The target was a transcription-repair coupling factor from Spirosoma, possibly a single domain of it, and the binder was a nanobody. All structures and outcomes here were computed, and none was measured in an assay.

Target sequence: MFVHTVFFWLRHPESQDDHQALRAGLEGLKSITDITTAYVGTPAETRRPVIDHSYDFALTLVFADKAAHDAYQVHPGHLAFVDKCSHLWERVQIYDAVS

Starting nanobody: QVQLQESGGGLVQAGGSLRLSCAASERSISDFNMGWFRQGPGKEREFAAAITRIVDKAYYADSVKGRFTISRDNDKNTVYLQMNSLKPDDTAVYYCAANESDDPIVIFGRENIDYWGQGTQVTVSS

Backbone model:
Amino acid sequence: MFVHTVFFWLRHPESQDDHQALRAGLEGLKSITDITTAYVGTPAETRRPVIDHSYDFALTLVFADKAAHDAYQVHPGHLAFVDKCSHLWERVQIYDAVS
Amino acid sequence: QVQLQESGGGLVQAGGSLRLSCAASERSISDFNMGWFRQGPGKEREFAAAITRIVDKAYYADSVKGRFTISRDNDKNTVYLQMNSLKPDDTAVYYCAANESDDPIVIFGRENIDYWGQGTQVTVSS
Repeated sequence: MFVHTVFFWLRHPESQDDHQALRAGLEGLKSITDITTAYVGTPAETRRPVIDHSYDFALTLVFADKAAHDAYQVHPGHLAFVDKCSHLWERVQIYDAVS
Repeated sequence: QVQLQESGGGLVQAGGSLRLSCAASERSISDFNMGWFRQGPGKEREFAAAITRIVDKAYYADSVKGRFTISRDNDKNTVYLQMNSLKPDDTAVYYCAANESDDPIVIFGRENIDYWGQGTQVTVSS
């Protein structure tokens, strides 16, 4: 399995419209057939010093292997997401893991 | 480490055109996602255009789409921004930007940029 996790920090975290736009874009990614499992989330209500809850959205995508992940990265649906939504974030953080 | 140097800025009348250049040294631009950010008076530095490493695809902010074209020349190790139909609102310092990621989403985040140029001023007058 290849697990691709992305955390997004909105440029305007106070904007409800921007939250809704990014959520819609992220939910739209779930239709891409190269993805085995997908989750879109916001920070949980957990508070310990080791927990980073400063992000606005978390995206977790599970792929069968690296080849499926690489196909996702160039998939028309992903390119459309980037085109439509990339103006919304100030920062991203990516963690890629294998099992 | 890559070093980035912009050129081609200046004063231009509204409706005019300019071409910005970003010459890279010490490393090949083929190793990076490349982009242009701009900072207008009293504004934050904001994304304008990018060309991604993996698929060599260009992306544009809505405010410049259809008027600006980003391109790269690997032989000259240079990225260009062709700016047409310039408006007073395009007045800004333009910064070349680079990051070394396989994921194209990183070039759009201002906080994710690994390398910046010094900036070049573009002033659009009526």

Numbering is sequential along each chain and follows no antibody scheme. In the starting model, the binder's CDR3 lay along the target strand from Glu90 to Ile94 and reached across to His4, Val6, Phe8 and the helical residues Gln73, His78, Val82 and Ser86. CDR2 met the helical face at Val74, Leu79, Val82 and Asp83. Framework residues Glu46 and Lys65 formed salt bridges with target Arg11 and Asp83, respectively. Each variant was compared with the parent sequence, the best design up to that point.

## Variant 1: Gly109 to Ala

Binder Gly109, in CDR3, only grazed target Trp89, Glu90 and Arg91. The edit to Ala was predicted to strengthen binding and was carried forward. The new methyl group rested against Arg91, probably filling a small gap while restraining a flexible backbone.

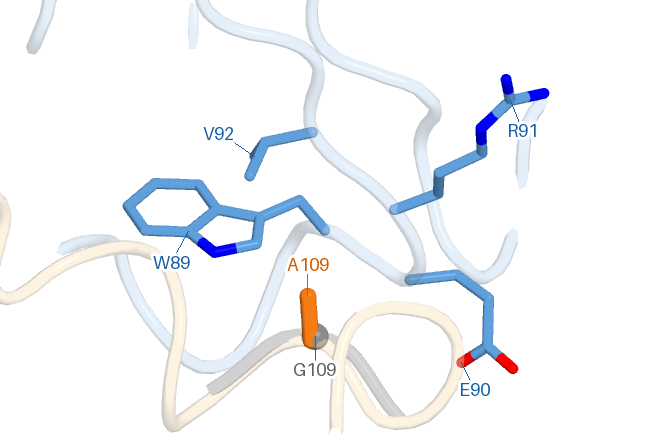
Gly109 to Ala beside target Trp89, Glu90, Arg91 and Val92, with the old side chain gray, the new one orange and target residues blue. In every panel, a dashed line is a polar contact in that particular model; the description keeps to bonds found in a majority of the models.

## Variant 2: Arg110 to His

Binder Arg110 lay against target Glu90, making a salt bridge and a hydrogen bond between their backbones. Introducing His lowered predicted binding, and Arg stayed. The shorter, mostly neutral histidine hardly reached Glu90, and losing both links likely explained the drop.

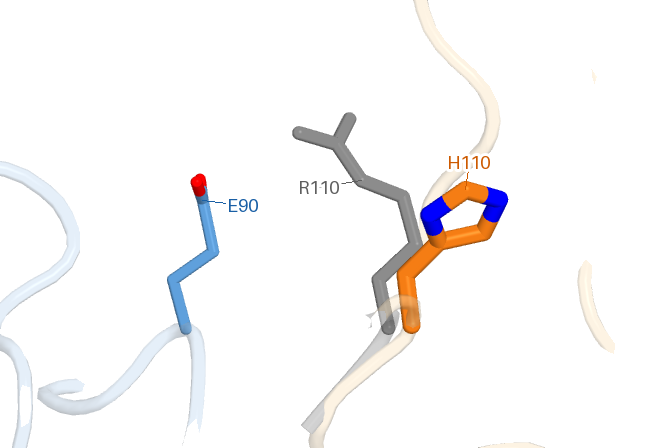
Arg110 to His beside target Glu90.

## Variant 3: Pro104 to Ile

Binder Pro104, in CDR3, sat against target His78. The Ile variant's modeled binding was stronger than that of the parent sequence, which it replaced. Isoleucine kept His78 and also reached Val82, apparently covering more of the helix's nonpolar surface.

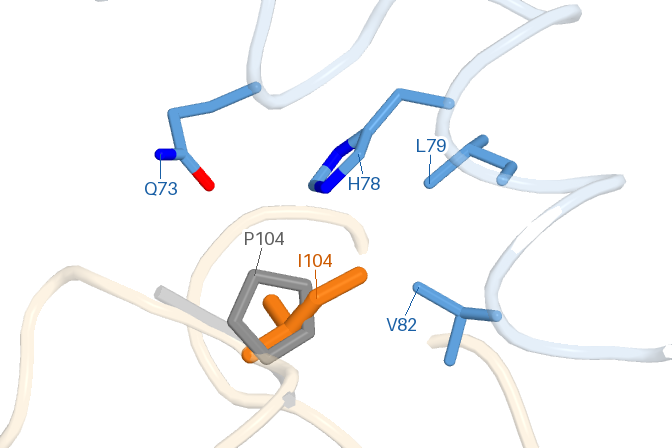
Pro104 to Ile near target Gln73, His78, Leu79 and Val82.

## Variant 4: Asp114 to Glu

Binder Asp114, late in CDR3, had no lasting contact with the target. The Glu variant outperformed the parent sequence in the prediction and was kept. Glu114 made no lasting contact either, so the contacts did not explain the gain.

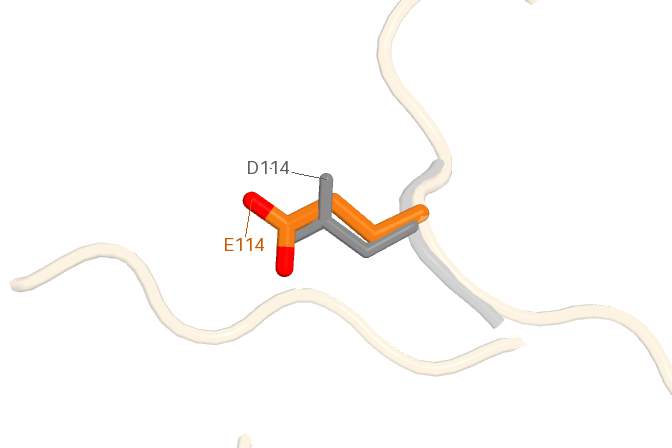
Asp114 to Glu, with no target residue close enough to be drawn.

## Variant 5: Ile54 to Asn

Binder Ile54, in CDR2, brushed target Val74. When Asn was modeled there, the complex was destabilized, and Ile stayed. Asparagine held no steady contact. The faint nonpolar touch may have mattered, or isoleucine may have supported the loop's shape.

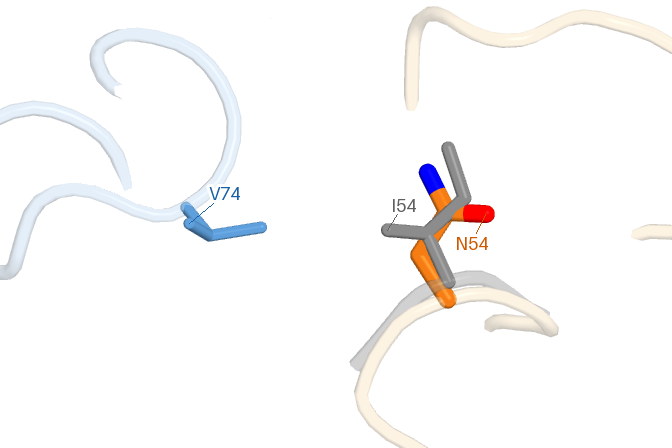
Ile54 to Asn near target Val74.

## Variant 6: Phe108 to Trp

Binder Phe108, in CDR3, rested on target Val82 and Ser86. The edit to Trp was predicted to weaken binding greatly and was dropped. Tryptophan kept both contacts and even hydrogen-bonded to Ser86, but binder Arg110 now lay near the like-charged target Arg11. The larger ring may have shifted the loop unfavorably.

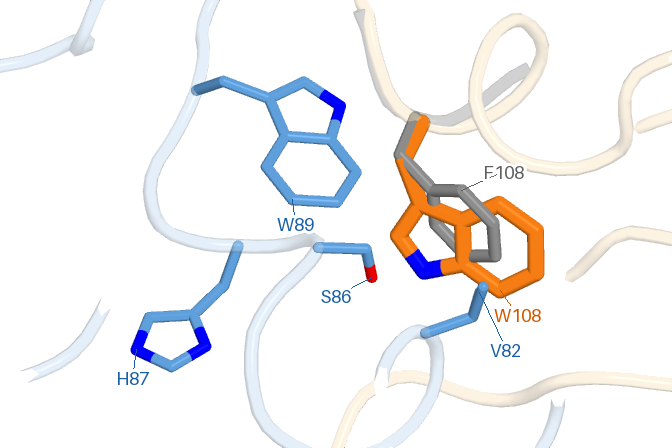
Phe108 to Trp near target Val82, Ser86, His87 and Trp89.

## Variant 7: Arg110 to Asp

In the parent sequence, Arg110 still held target Glu90 by a salt bridge and a backbone hydrogen bond. Introducing Asp lowered computed binding, so Arg remained. Aspartate paired with target Arg11 but lost both links to Glu90. As with histidine, giving up Glu90 seemed to be the cost, and the new salt bridge did not repay it.

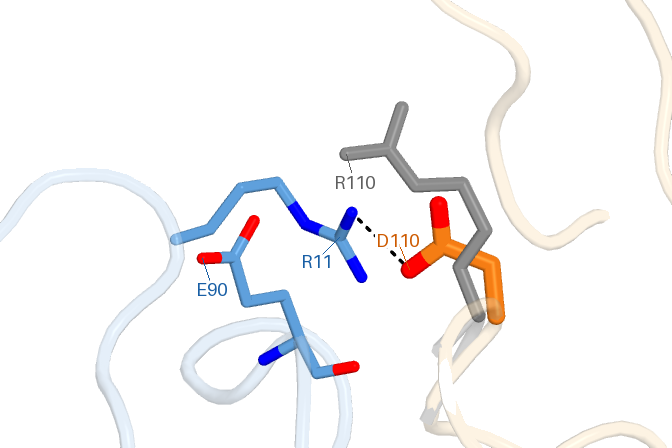
Arg110 to Asp near target Arg11 and Glu90.

## Variant 8: Tyr59 to Asn

Binder Tyr59, in CDR2, leaned on target Val82 and Asp83. The Asn variant's predicted binding was on par with that of the parent sequence, which was retained. Asn59 hydrogen-bonded to Asp83, binder Lys57 gained a salt bridge to the same residue, and binder Val55 met target Leu79. These gains plausibly offset the lost ring.

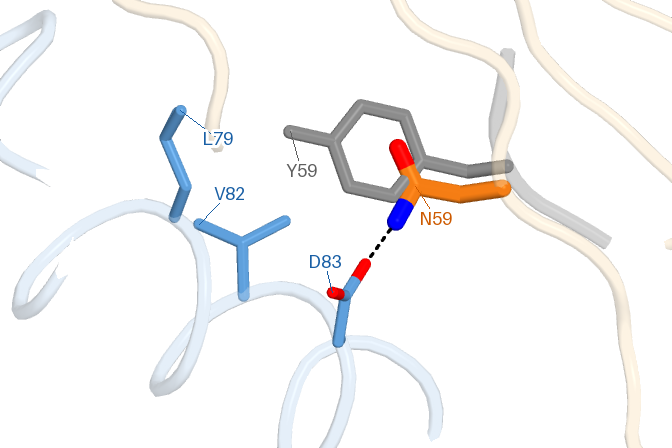
Tyr59 to Asn near target Leu79, Val82 and Asp83.

## Variant 9: Ile105 to Arg

Binder Ile105, in CDR3, nestled among target Phe8, Trp89, Val92 and Ile94 and hydrogen-bonded to Trp89 through its backbone. The Arg variant fell far behind the parent sequence in the prediction and was set aside. It could not be placed reliably on the target, probably because a long, charged side chain suited this hydrophobic pocket poorly.

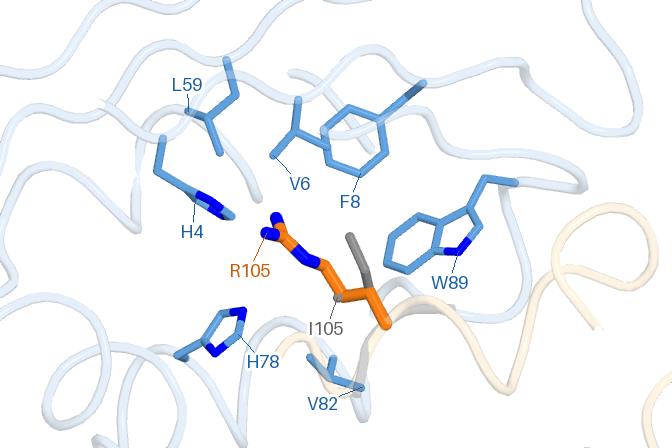
Ile105 to Arg among target His4, Val6, Phe8, Leu59, His78, Val82 and Trp89.

## Variant 10: Phe108 to Asn

Binder Phe108 again started against target Val82 and Ser86. When Asn was modeled, the complex was strongly destabilized, and Phe stayed. Asparagine hydrogen-bonded to Ser86 but left Val82. Binder Ala109 and Asn112 both came away from target Arg91, although Ile104 gained Leu79. Together with the Trp result, this suggested that phenylalanine's nonpolar fit mattered more than a bond to Ser86.

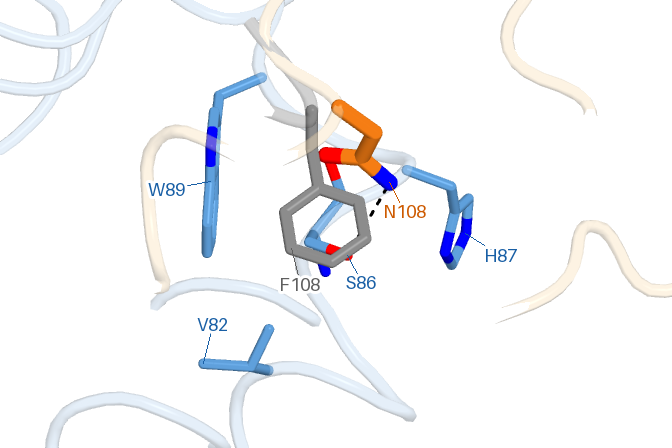
Phe108 to Asn near target Val82, Ser86, His87 and Trp89.

## Variant 11: Arg110 to His

This edit recurred on a parent sequence now carrying Ile104 and Glu114, with Arg110 still bonded to target Glu90. His was again predicted to weaken binding and was not kept. It only skimmed target Arg11 and Glu90. Binder Ala109 settled against Glu90, but apparently could not replace the lost polar links.

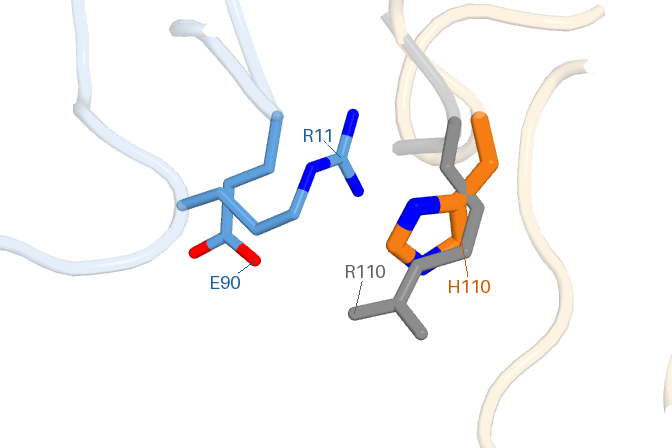
Arg110 to His near target Arg11 and Glu90.

## Variant 12: Asp103 to Val

Binder Asp103, in CDR3, hydrogen-bonded to target His4 and Gln73 and touched Ile94. Introducing Val sharply lowered predicted binding, and Asp stayed. Valine touched the same residues, but its side chain could not hydrogen-bond, and binder Ile105 lost target Val92 and Ile94. Those bonds likely helped seat the loop in the pocket.

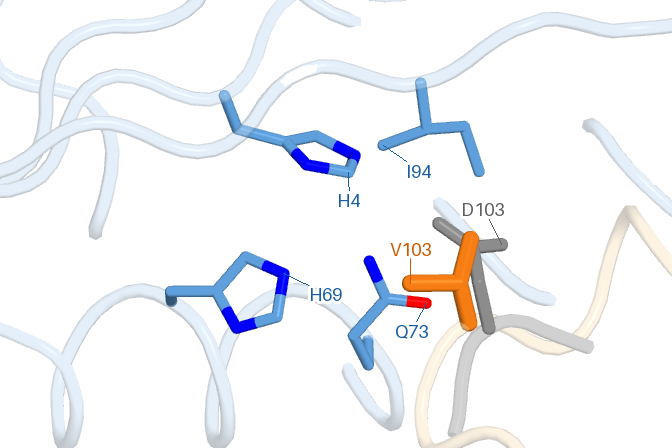
Asp103 to Val near target His4, His69, Gln73 and Ile94.

## Variant 13: Asp103 to Asn

Here Asp103, partner of target His4 and Gln73, gave way to its neutral counterpart. The Asn variant's modeled binding was weaker than that of the parent sequence, which was retained. Asparagine kept the Gln73 bond and the Ile94 contact but lost His4, while binder Ile105 lost target Val92. The drop was milder than with valine, consistent with part of the hydrogen bonding surviving.

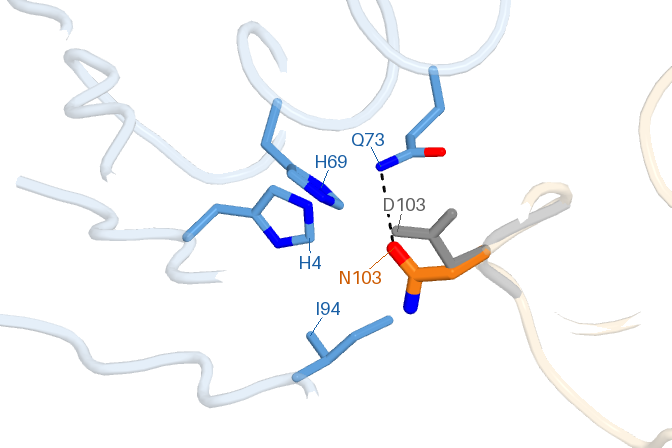
Asp103 to Asn near target His4, His69, Gln73 and Ile94.

## Variant 14: Val106 to Pro

Binder Val106, in CDR3, made only glancing contact with target Val92 and Ile94. The Pro variant substantially underperformed the parent sequence in the prediction and was dropped. Proline sat more firmly on both residues, and binder Ala109 met target Glu90, but binder Arg110 and Glu111 lost their backbone hydrogen bonds to Glu90. The rigid ring probably bent the loop out of register with the strand.

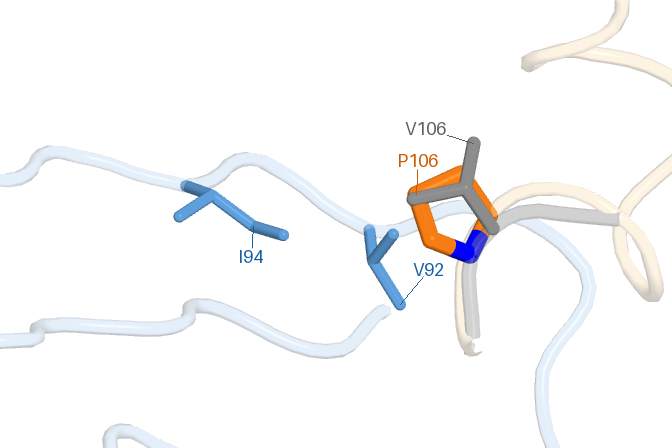
Val106 to Pro beside target Val92 and Ile94.

## Variant 15: Asn112 to Phe

Binder Asn112, in CDR3, lay against target Arg91 and Val92 and hydrogen-bonded to the Val92 backbone. When Phe was modeled, the complex was severely destabilized, so Asn remained. No dependable binding pose emerged. The ring could not supply that hydrogen bond and may have crowded the strand.

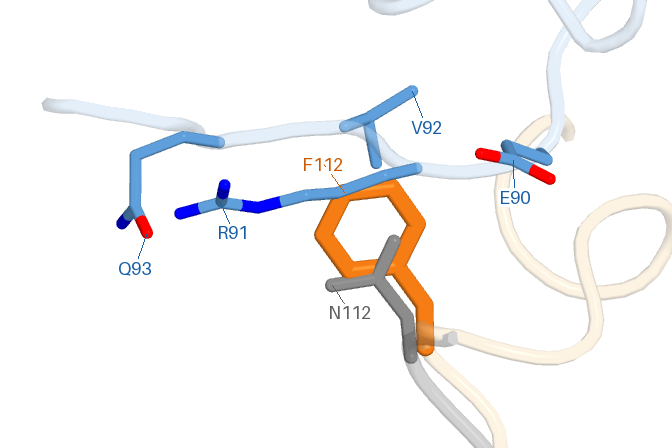
Asn112 to Phe, overlaid on the parent sequence's pose, near target Glu90, Arg91, Val92 and Gln93.

## Variant 16: Glu111 to Arg

Binder Glu111, in CDR3, rested on target Glu90 and Arg91, sharing a backbone hydrogen bond with Glu90 while their negative charges lay close. The edit to Arg was predicted to strengthen binding and was carried forward. Arginine preserved the packing and the backbone bond and added a salt bridge to Glu90, likely turning repulsion into attraction.

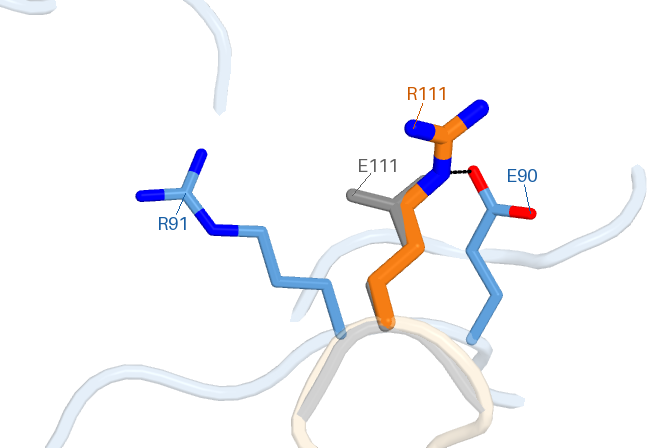
Glu111 to Arg beside target Glu90 and Arg91.

## The resulting design

The best design overall was variant 16, which combined Pro104 to Ile, Gly109 to Ala, Glu111 to Arg and Asp114 to Glu. Its predicted binding was far better than that of the starting nanobody, and its interface was modeled with confidence.

Final nanobody: QVQLQESGGGLVQAGGSLRLSCAASERSISDFNMGWFRQGPGKEREFAAAITRIVDKAYYADSVKGRFTISRDNDKNTVYLQMNSLKPDDTAVYYCAANESDDIIVIFARRNIEYWGQGTQVTVSS

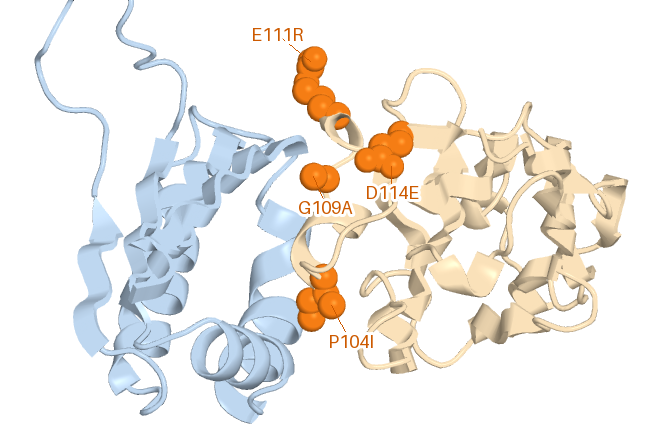
The whole final complex, with the target pale blue, the binder pale orange and side chains that differ from the start as orange spheres.

## What this target wants from a binder

The predictions favored an interface carried by CDR3. Its nonpolar core was binder Ile105 in the target's Phe8, Trp89, Val92 and Ile94 pocket, with Ile104 and Phe108 on the helix around Val82. Polar anchors flanked this core: binder Asp103 for target His4 and Gln73, and binder Asn112 for the Val92 backbone. Target Glu90 was best served by arginines at binder positions 110 and 111, each with its backbone bond intact, while a small Ala109 fitted against target Arg91. Binder Glu114 was preferred for unexplained reasons. In CDR2, Ile was favored over Asn at 54, and position 59 accepted Tyr or Asn.

The predictions disfavored a positive charge at binder position 105, Trp or Asn at 108, loss of the acid at 103, proline at 106, a bulky ring at 112, and His or Asp at 110. New contacts did not pay off when they came at the cost of the loop's existing hold on the target strand.